# Editing an antibody Fv against chorismate mutase

The target was a chorismate mutase from Actinomycetes, and the binder was an antibody Fv. Nothing here was measured: all structures and outcomes are computational predictions.

Target sequence: MATPEVSAPIESIADGRARIDEIDSQLRELIAARRNISLDIQRYRLADGGPRIEHRRETQVLTSWSDELGAGGVDVARAVLGLCRGRMVR

Starting design: VH: EVQLQQSGAELVKPGASVKLSCKASGYDFTAAINYWVKQRPGQGPEWIGEIAVAKGKTKFNEKFKSKATLTVDKSSSTAYIQLSSLTSEDSAVYYCSSLTMDKDTGDLFLYWGQGTTLTVSS VL: DVVMTQTPKFLLVSAGDRVTITCKASQSDLSYVAWYQQKPGQSPKLLIYYGSERVTGVPDRFTGSGYGTDFTFTISAVQAEDLAVYFCQQDSDHSLTFGGGTKLEIK

Computed backbone of the complex, before any changes:
Amino acid sequence: MATPEVSAPIESIADGRARIDEIDSQLRELIAARRNISLDIQRYRLADGGPRIEHRRETQVLTSWSDELGAGGVDVARAVLGLCRGRMVR
Amino acid sequence: EVQLQQSGAELVKPGASVKLSCKASGYDFTAAINYWVKQRPGQGPEWIGEIAVAKGKTKFNEKFKSKATLTVDKSSSTAYIQLSSLTSEDSAVYYCSSLTMDKDTGDLFLYWGQGTTLTVSS
Amino acid sequence: DVVMTQTPKFLLVSAGDRVTITCKASQSDLSYVAWYQQKPGQSPKLLIYYGSERVTGVPDRFTGSGYGTDFTFTISAVQAEDLAVYFCQQDSDHSLTFGGGTKLEIK
Repeated sequence: MATPEVSAPIESIADGRARIDEIDSQLRELIAARRNISLDIQRYRLADGGPRIEHRRETQVLTSWSDELGAGGVDVARAVLGLCRGRMVR
Repeated sequence: EVQLQQSGAELVKPGASVKLSCKASGYDFTAAINYWVKQRPGQGPEWIGEIAVAKGKTKFNEKFKSKATLTVDKSSSTAYIQLSSLTSEDSAVYYCSSLTMDKDTGDLFLYWGQGTTLTVSS
Repeated sequence: DVVMTQTPKFLLVSAGDRVTITCKASQSDLSYVAWYQQKPGQSPKLLIYYGSERVTGVPDRFTGSGYGTDFTFTISAVQAEDLAVYFCQQDSDHSLTFGGGTKLEIK
């Protein structure tokens, strides 16, 4: 029975790099989708009132990434949160 | 170009009420949150409250809940603060501020008015 | 209510000096603060938001850092145009409380 492609051993360095490139493409797409949803949430906050940042919610996100990926996951989550927030131009 | 143009200086007697205005131009006023801030000379600003213009929802600093009323007139793009039962403690510069978002880019902009000086004097 | 305790209240420095201003929040669930500059006779101007993000066009000599309850604002090499009062602001779902301010003067 064939194992899933993600779990299968690589056949060469070139094969491994090709698989990583595909994973990176999916990560970029997911981060972009996450950013769009985050901006939509911000539009709701501007219309309904409420904080620009929900600190409690952001702490939950950091915790879930840390629980799965360890201390390095916190740094990744902070970068993802930063990319997904609205940028202050003024 | 964006502007928040606030009404002129006010000199009022203790016990009176006053209504200050903040007229917005150059952005979508109805999609913004408007803030009001009090600043006495030599002191840090104090957040009074905010109004989410689209739905008219307000949120207040507890200190100001019984002092201030926030309203908007969407047709004139103007925000108002009414201050009641004035005392000398209400003498300050009052700023309006507005947070808005570009629909296309998601960029955020925080604009400030020039301030209105209120003097409460017997 | 969150209290933002800002120190020092006053700094007299020379051009080129490094300036450090601190704010301490009374509650530990704050992750971010904002920092404002207010020049004489002007309204406040936002410099730093989300703790460390510079508003577009703010020079990189202005930096913010900190997490939780202890926050720091730094000017790495002060210029004469930096004469102002600087304020921290708590940016949370509770309120938008400001610190008391730091008046910066340059010799």

Numbering runs sequentially along each chain and follows no antibody scheme.

In the starting model, heavy-chain CDR-H1, CDR-H2 and part of CDR-H3 lay against the target helix carrying Q42, R43, L46, A47 and D48. The rest of CDR-H3 paired its backbone with the target's tail, R87 to R90, which light-chain CDR-L2 and nearby framework residues also flanked. The light chain further reached target I53, H55, R78 and R85. Each variant was compared with the parent sequence, meaning the best design up to that point.

## 1. Light-chain S31D

Light-chain S31D had no appreciable effect on predicted binding, and the parent sequence stayed. This CDR-L1 serine had made a backbone hydrogen bond with target H55, whereas aspartate only grazed the histidine. Light-chain D91 also lost its bond to H55, suggesting that neither link was essential.

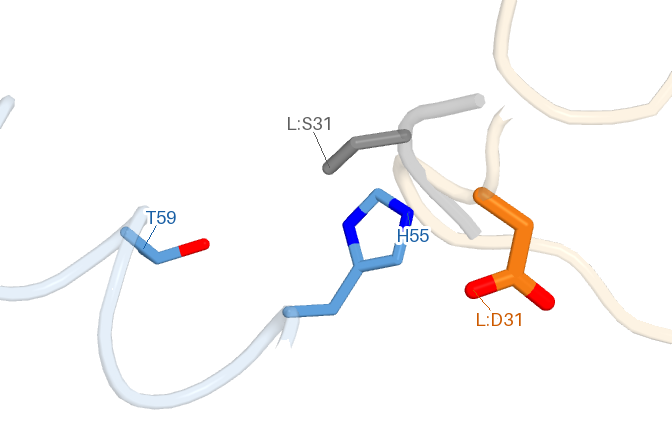
Light-chain S31D near target H55 and T59, with the old side chain gray, the new one orange and target residues blue. The close-ups each come from a single predicted structure, whose polar contacts are dashed; some don't hold up in repeat predictions, and the text doesn't count them.

## 2. Heavy-chain L108T with light-chain Y32L/T56F/S92F

With these edits, the modelled complex seemed about as tightly bound, and none was kept. In CDR-H3, T108 retained the backbone hydrogen bonds to target R87 and V89, which need no particular side chain. In CDR-L2, F56 lay against those same residues and added a backbone bond to target R90.

In CDR-L1, L32 lacked the tyrosine hydroxyl and lost the bond to target R85, while F92 in CDR-L3 found no stable contact. Heavy-chain L110 and Y111 both let go of R90. Gains and losses may have cancelled.

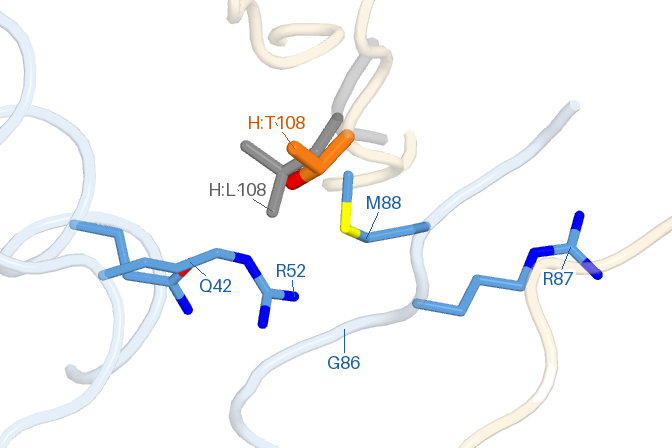
Heavy-chain L108T with target Q42, R52, G86, R87 and M88.

## 3. Heavy-chain K57T

In the heavy-chain K57T variant, the predicted hold on the target was essentially unchanged, so lysine stayed. It had rested against target D48 from CDR-H2, and the shorter threonine scarcely reached that far. The salt bridge to D48 came from heavy-chain K55, which may explain the tolerance.

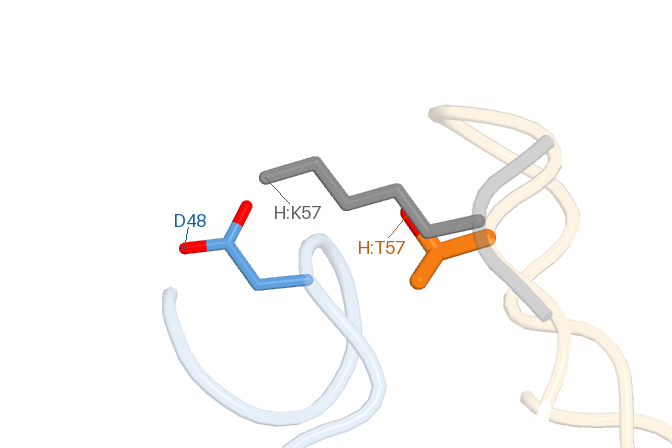
Heavy-chain K57T beside target D48.

## 4. Heavy-chain A31G/M101Q with light-chain D93E

In the presence of these edits, computed binding appeared unaffected, and the parent sequence was retained. M101 in CDR-H3 had lain across target Q42, R43 and L46. Glutamine, similar in length but polar, kept Q42 and L46 without forming a hydrogen bond. Position 31 in CDR-H1 only skimmed target L46 either way, and E93 in CDR-L3 made no lasting contact.

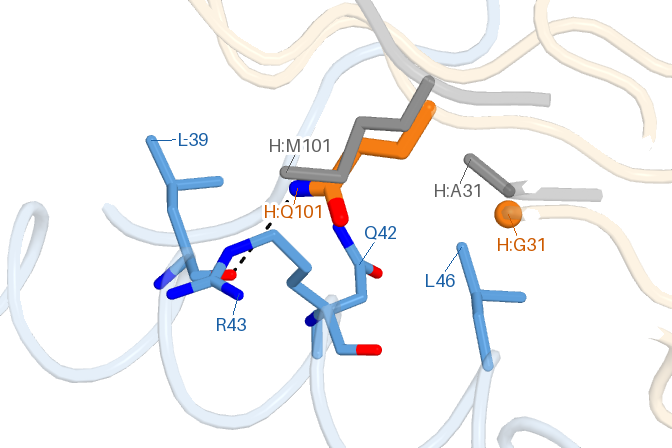
Heavy-chain M101Q and A31G with target L39, Q42, R43 and L46.

## 5. Heavy-chain L99R

Heavy-chain L99R produced practically unaltered binding in the prediction and was not adopted. Arginine preserved this CDR-H3 leucine's contacts with target L46 and R52 and added a hydrogen bond to the backbone of target G50. Its long aliphatic stem probably stood in for leucine. Light-chain contacts also shifted, with Y32 leaving target I53, and the new bond brought no net gain.

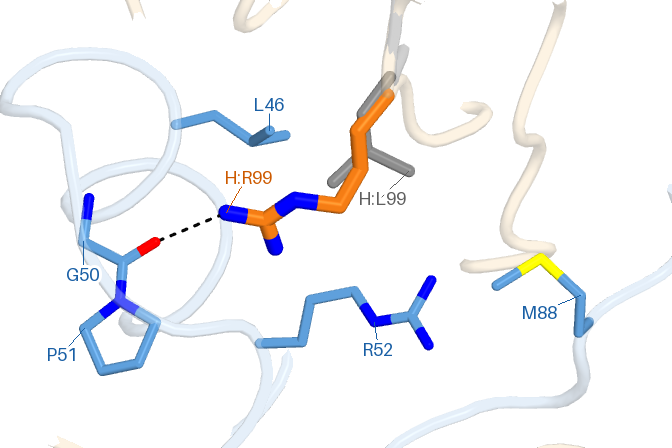
Heavy-chain L99R among target L46, G50, P51, R52 and M88.

## 6. Heavy-chain M101W with light-chain Y50M/D93R

Introducing these edits lowered the predicted affinity, and they were discarded. The bulky W101 touched target R43 and L46 but no longer Q42. In CDR-L2, M50 kept target I53 but lost the contact that the tyrosine had made with target R85. R93 settled against target P51.

Aromatic rings suit the flat end of an arginine, so removing light-chain Y50 was a plausible cost. A poor tryptophan fit on the helix was another, and this variant could not separate them.

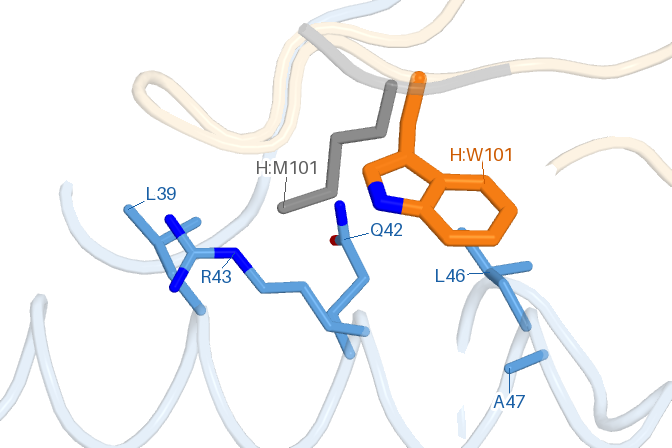
Heavy-chain M101W with target L39, Q42, R43, L46 and A47.

## 7. Heavy-chain Y35F/L108V/Y111K with light-chain Y50F

This combination weakened predicted binding and was dropped. The model could not place the binder reliably, so there were no new contacts to interpret. In the parent sequence, Y35 in CDR-H1 had no stable target contact, L108 met target G86 and M88, Y111 in CDR-H3 met target R90, and light-chain Y50 met target I53 and R85. Putting lysine near R90 might have caused repulsion, but that remained conjecture.

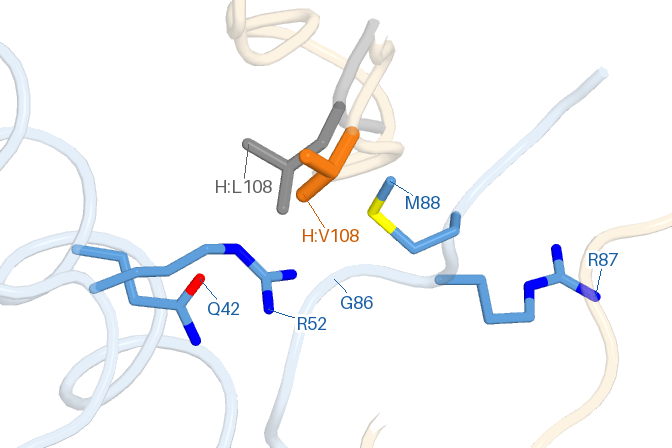
Heavy-chain L108V with target Q42, R52, G86, R87 and M88.

## 8. Heavy-chain A31G/M101Q with light-chain D91E

With these edits, the predicted complex seemed just about as tightly bound, leaving the parent sequence in place. G31 remained peripheral. Q101 hydrogen-bonded to the backbone of target R43 but lost contact with L46. In CDR-L3, the longer E91 formed a salt bridge with target R52 and kept its backbone bond to target H55, although light-chain S31 lost its own. The added polar contacts did not translate into an overall gain.

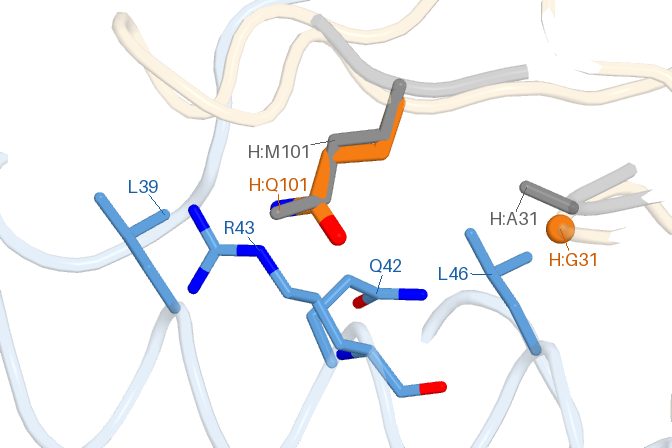
Heavy-chain M101Q and A31G near target L39, Q42, R43 and L46.

## 9. Heavy-chain M101Q/F109Y with light-chain D29V

In this variant, the binder's predicted hold was stronger, and it became the parent sequence. Q101 kept methionine's contacts with target Q42, R43 and L46, while its amide added hydrogen bonds to Q42 and the R43 backbone. Y109 in CDR-H3 rested on target V89 as phenylalanine had. V29 in CDR-L1 removed a charge but still only brushed target H55, and neighboring light-chain L30 gained contact with target E58.

Glutamine's fit looked favorable, but M101Q had brought no gain in variants 4 and 8, so it could not take sole credit.

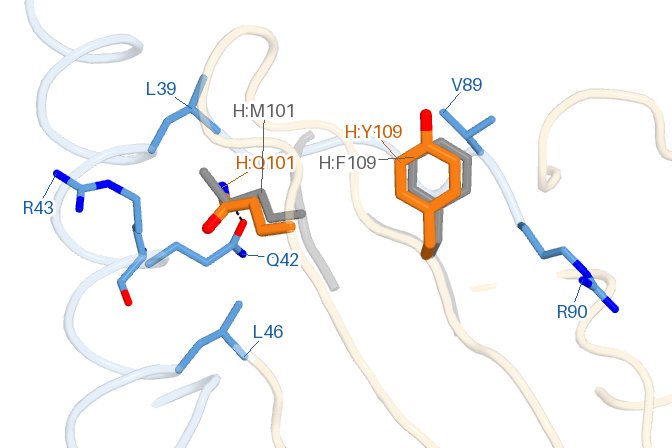
Heavy-chain M101Q and F109Y with target L39, Q42, R43, L46, V89 and R90.

## 10. Heavy-chain T105I with light-chain S31A/T56V/D93L

In the presence of these edits, modelled binding appeared largely unaffected, and none was carried forward. I105 in CDR-H3 only skimmed the target helix, and A31 lost a marginal contact with target R85. V56 could not make threonine's hydrogen bond to target R87 but kept the backbone bond to M88. L93 traded aspartate's contacts with target E54 and H55 for one with P51. These small polar side chains seemed replaceable.

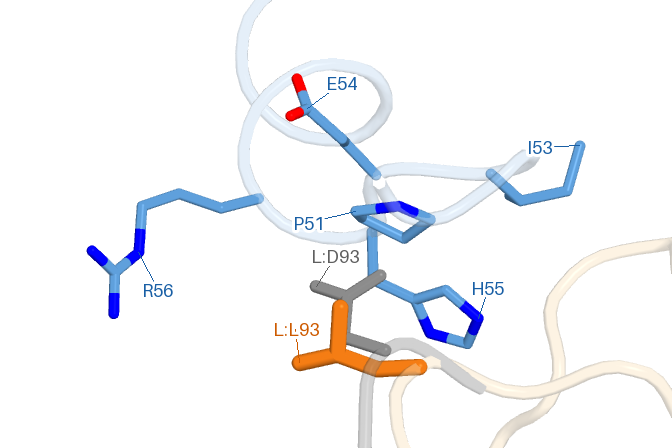
Light-chain D93L with target P51, I53, E54, H55 and R56.

## 11. Heavy-chain L110Y/Y111N with light-chain L30I

These edits produced much weaker predicted binding and were rejected. Y110 in CDR-H3 kept the backbone bond to target R90 and added contact with M88, but N111 hardly reached R90, against which the tyrosine had lain. The branched I30 lost leucine's contacts with target H55 and E58 and merely grazed T59. Heavy-chain Q101 also lost its bond to the target R43 backbone.

Any of the edits could have contributed. Contact between heavy-chain Y111 and R90 had vanished without net cost in variant 2, so its loss alone was an incomplete explanation.

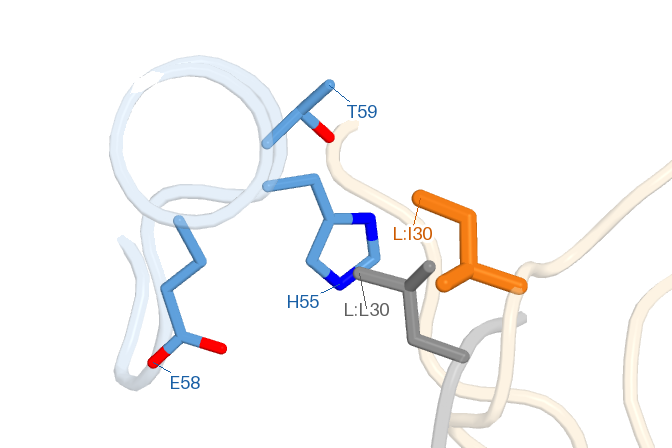
Light-chain L30I with target H55, E58 and T59.

## 12. Heavy-chain Y109M/Y111F with light-chain Y32T

Introducing these edits kept the predicted affinity about level, and the parent sequence stood. M109 held target V89 and also reached R90. F111 stayed against R90, suggesting that the ring could do without its hydroxyl. T32 gave up tyrosine's hydrogen bonds to target E58 and R85 but kept I53 and bonded to H55. Heavy-chain Q101 lost its bond to target Q42 with no evident penalty.

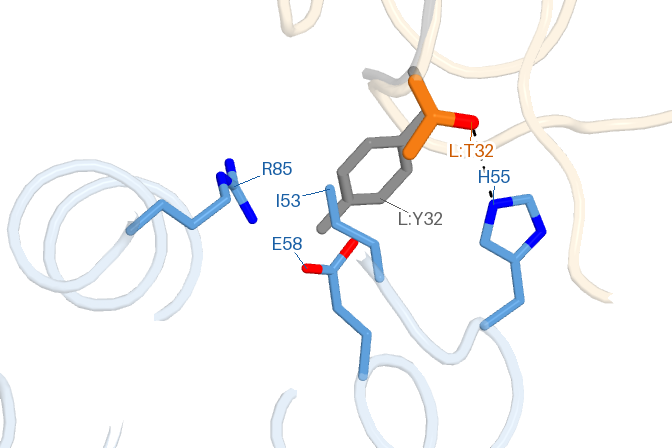
Light-chain Y32T with target I53, H55, E58 and R85.

## 13. Heavy-chain I33T

Heavy-chain I33T improved predicted binding and entered the parent sequence. The CDR-H1 isoleucine had simply rested against target L46, whereas threonine hydrogen-bonded to that residue's backbone. In CDR-H2, A52 gained contact with target D48, and A54 formed a backbone bond with target A47.

As the only edit, I33T accounted for the gain. Carbonyls near a helix end often lack partners, and a smaller side chain with a hydroxyl probably satisfied one while letting CDR-H2 settle closer.

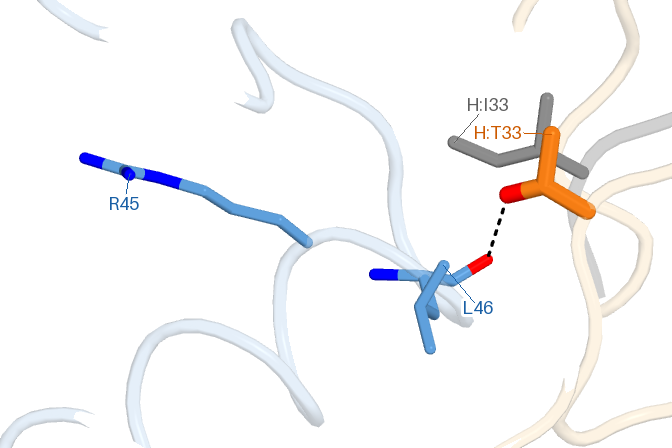
Heavy-chain I33T beside target R45 and L46.

## 14. Light-chain D93Y

With light-chain D93Y, the computed complex seemed about as tightly bound, so aspartate stayed. It had hydrogen-bonded to the backbone of target H55, while tyrosine lay against the histidine and bonded to it. Light-chain D91 lost contact with target I53, and heavy-chain Q101 lost its bond to target Q42. The larger side chain apparently exchanged one set of contacts for a comparable one.

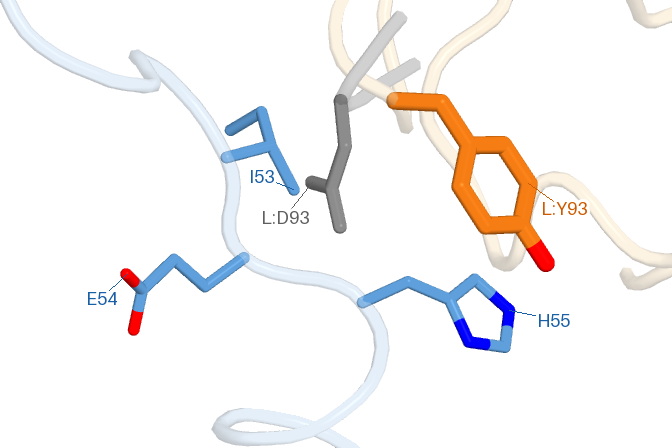
Light-chain D93Y with target I53, E54 and H55.

## 15. Heavy-chain A31G/A54R with light-chain D91E/D93E

In this variant, the predicted hold on the target was stronger, and all the edits were kept. R54 preserved alanine's backbone bond to target A47 and added a salt bridge to target D48. E91 retained the contacts with target R52 and I53 that aspartate had by then acquired. E93 kept the H55 backbone bond and extended to target I53 and E54, while G31 stayed marginal. Target R52 lost a salt bridge with heavy-chain E50 but was also relieved of the nearby like charge of heavy-chain K59.

A54R was a plausible contributor, since the other edits had appeared in neutral variants, but it was never tested alone.

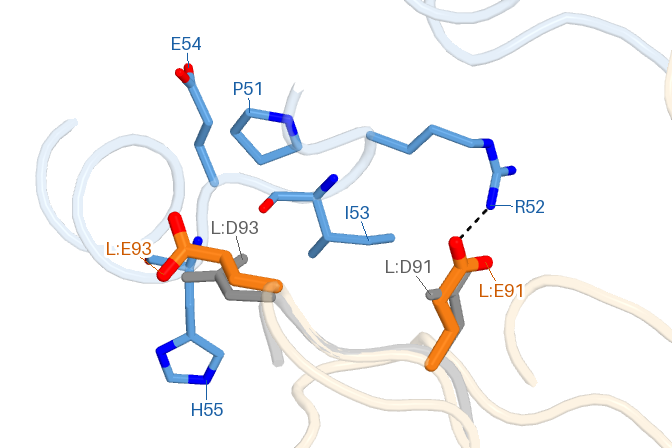
Light-chain D93E and D91E with target P51, R52, I53, E54 and H55.

## The final design

Variant 15 was the best overall, carrying heavy-chain A31G/I33T/A54R/M101Q/F109Y and light-chain D29V/D91E/D93E. It was predicted to bind far better than the starting design, with moderate confidence in the modelled interface.

Final sequence: VH: EVQLQQSGAELVKPGASVKLSCKASGYDFTGATNYWVKQRPGQGPEWIGEIAVRKGKTKFNEKFKSKATLTVDKSSSTAYIQLSSLTSEDSAVYYCSSLTQDKDTGDLYLYWGQGTTLTVSS VL: DVVMTQTPKFLLVSAGDRVTITCKASQSVLSYVAWYQQKPGQSPKLLIYYGSERVTGVPDRFTGSGYGTDFTFTISAVQAEDLAVYFCQQESEHSLTFGGGTKLEIK

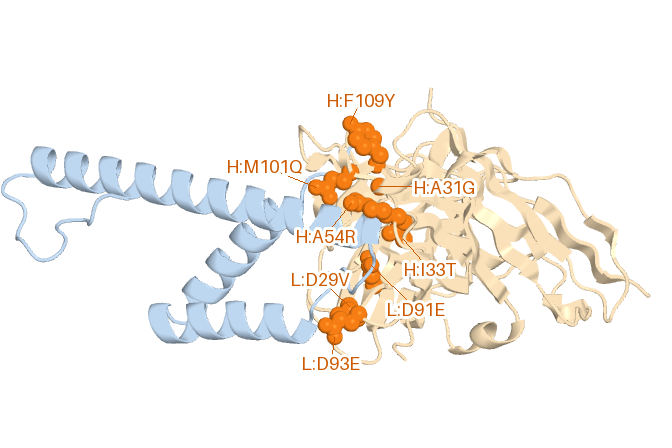
The final complex, with the target pale blue, the binder pale orange and side chains that differ from the start as orange spheres.

## What the predictions favored against this target

Along the target helix ending at D48, the predictions favored polar partners. The clearest case was threonine at heavy-chain 33, bonding to the L46 backbone. With support only from combined edits, they also favored glutamine at heavy-chain 101 against Q42 and R43, and arginine at heavy-chain 54 joining K55 at D48.

The target's tail was held by backbone pairing with heavy-chain 108 and 110 and light-chain 56. Nonpolar or aromatic side chains covered M88 and V89, and heavy-chain D107 paired with R87. An aromatic ring at heavy-chain 111 suited R90. In the light chain, the best design placed an acid at 91 beside target R52, leucine at 30 against H55 and E58, and tyrosine at 50 against R85. Light-chain 31, 32 and 93 and heavy-chain 57 tolerated substitution.

The changes to treat cautiously were tryptophan at heavy-chain 101, tyrosine at 110, non-aromatic residues at 111, and replacement of light-chain L30 or Y50. Each appeared only in combinations predicted to bind more weakly, so none was individually shown to be responsible.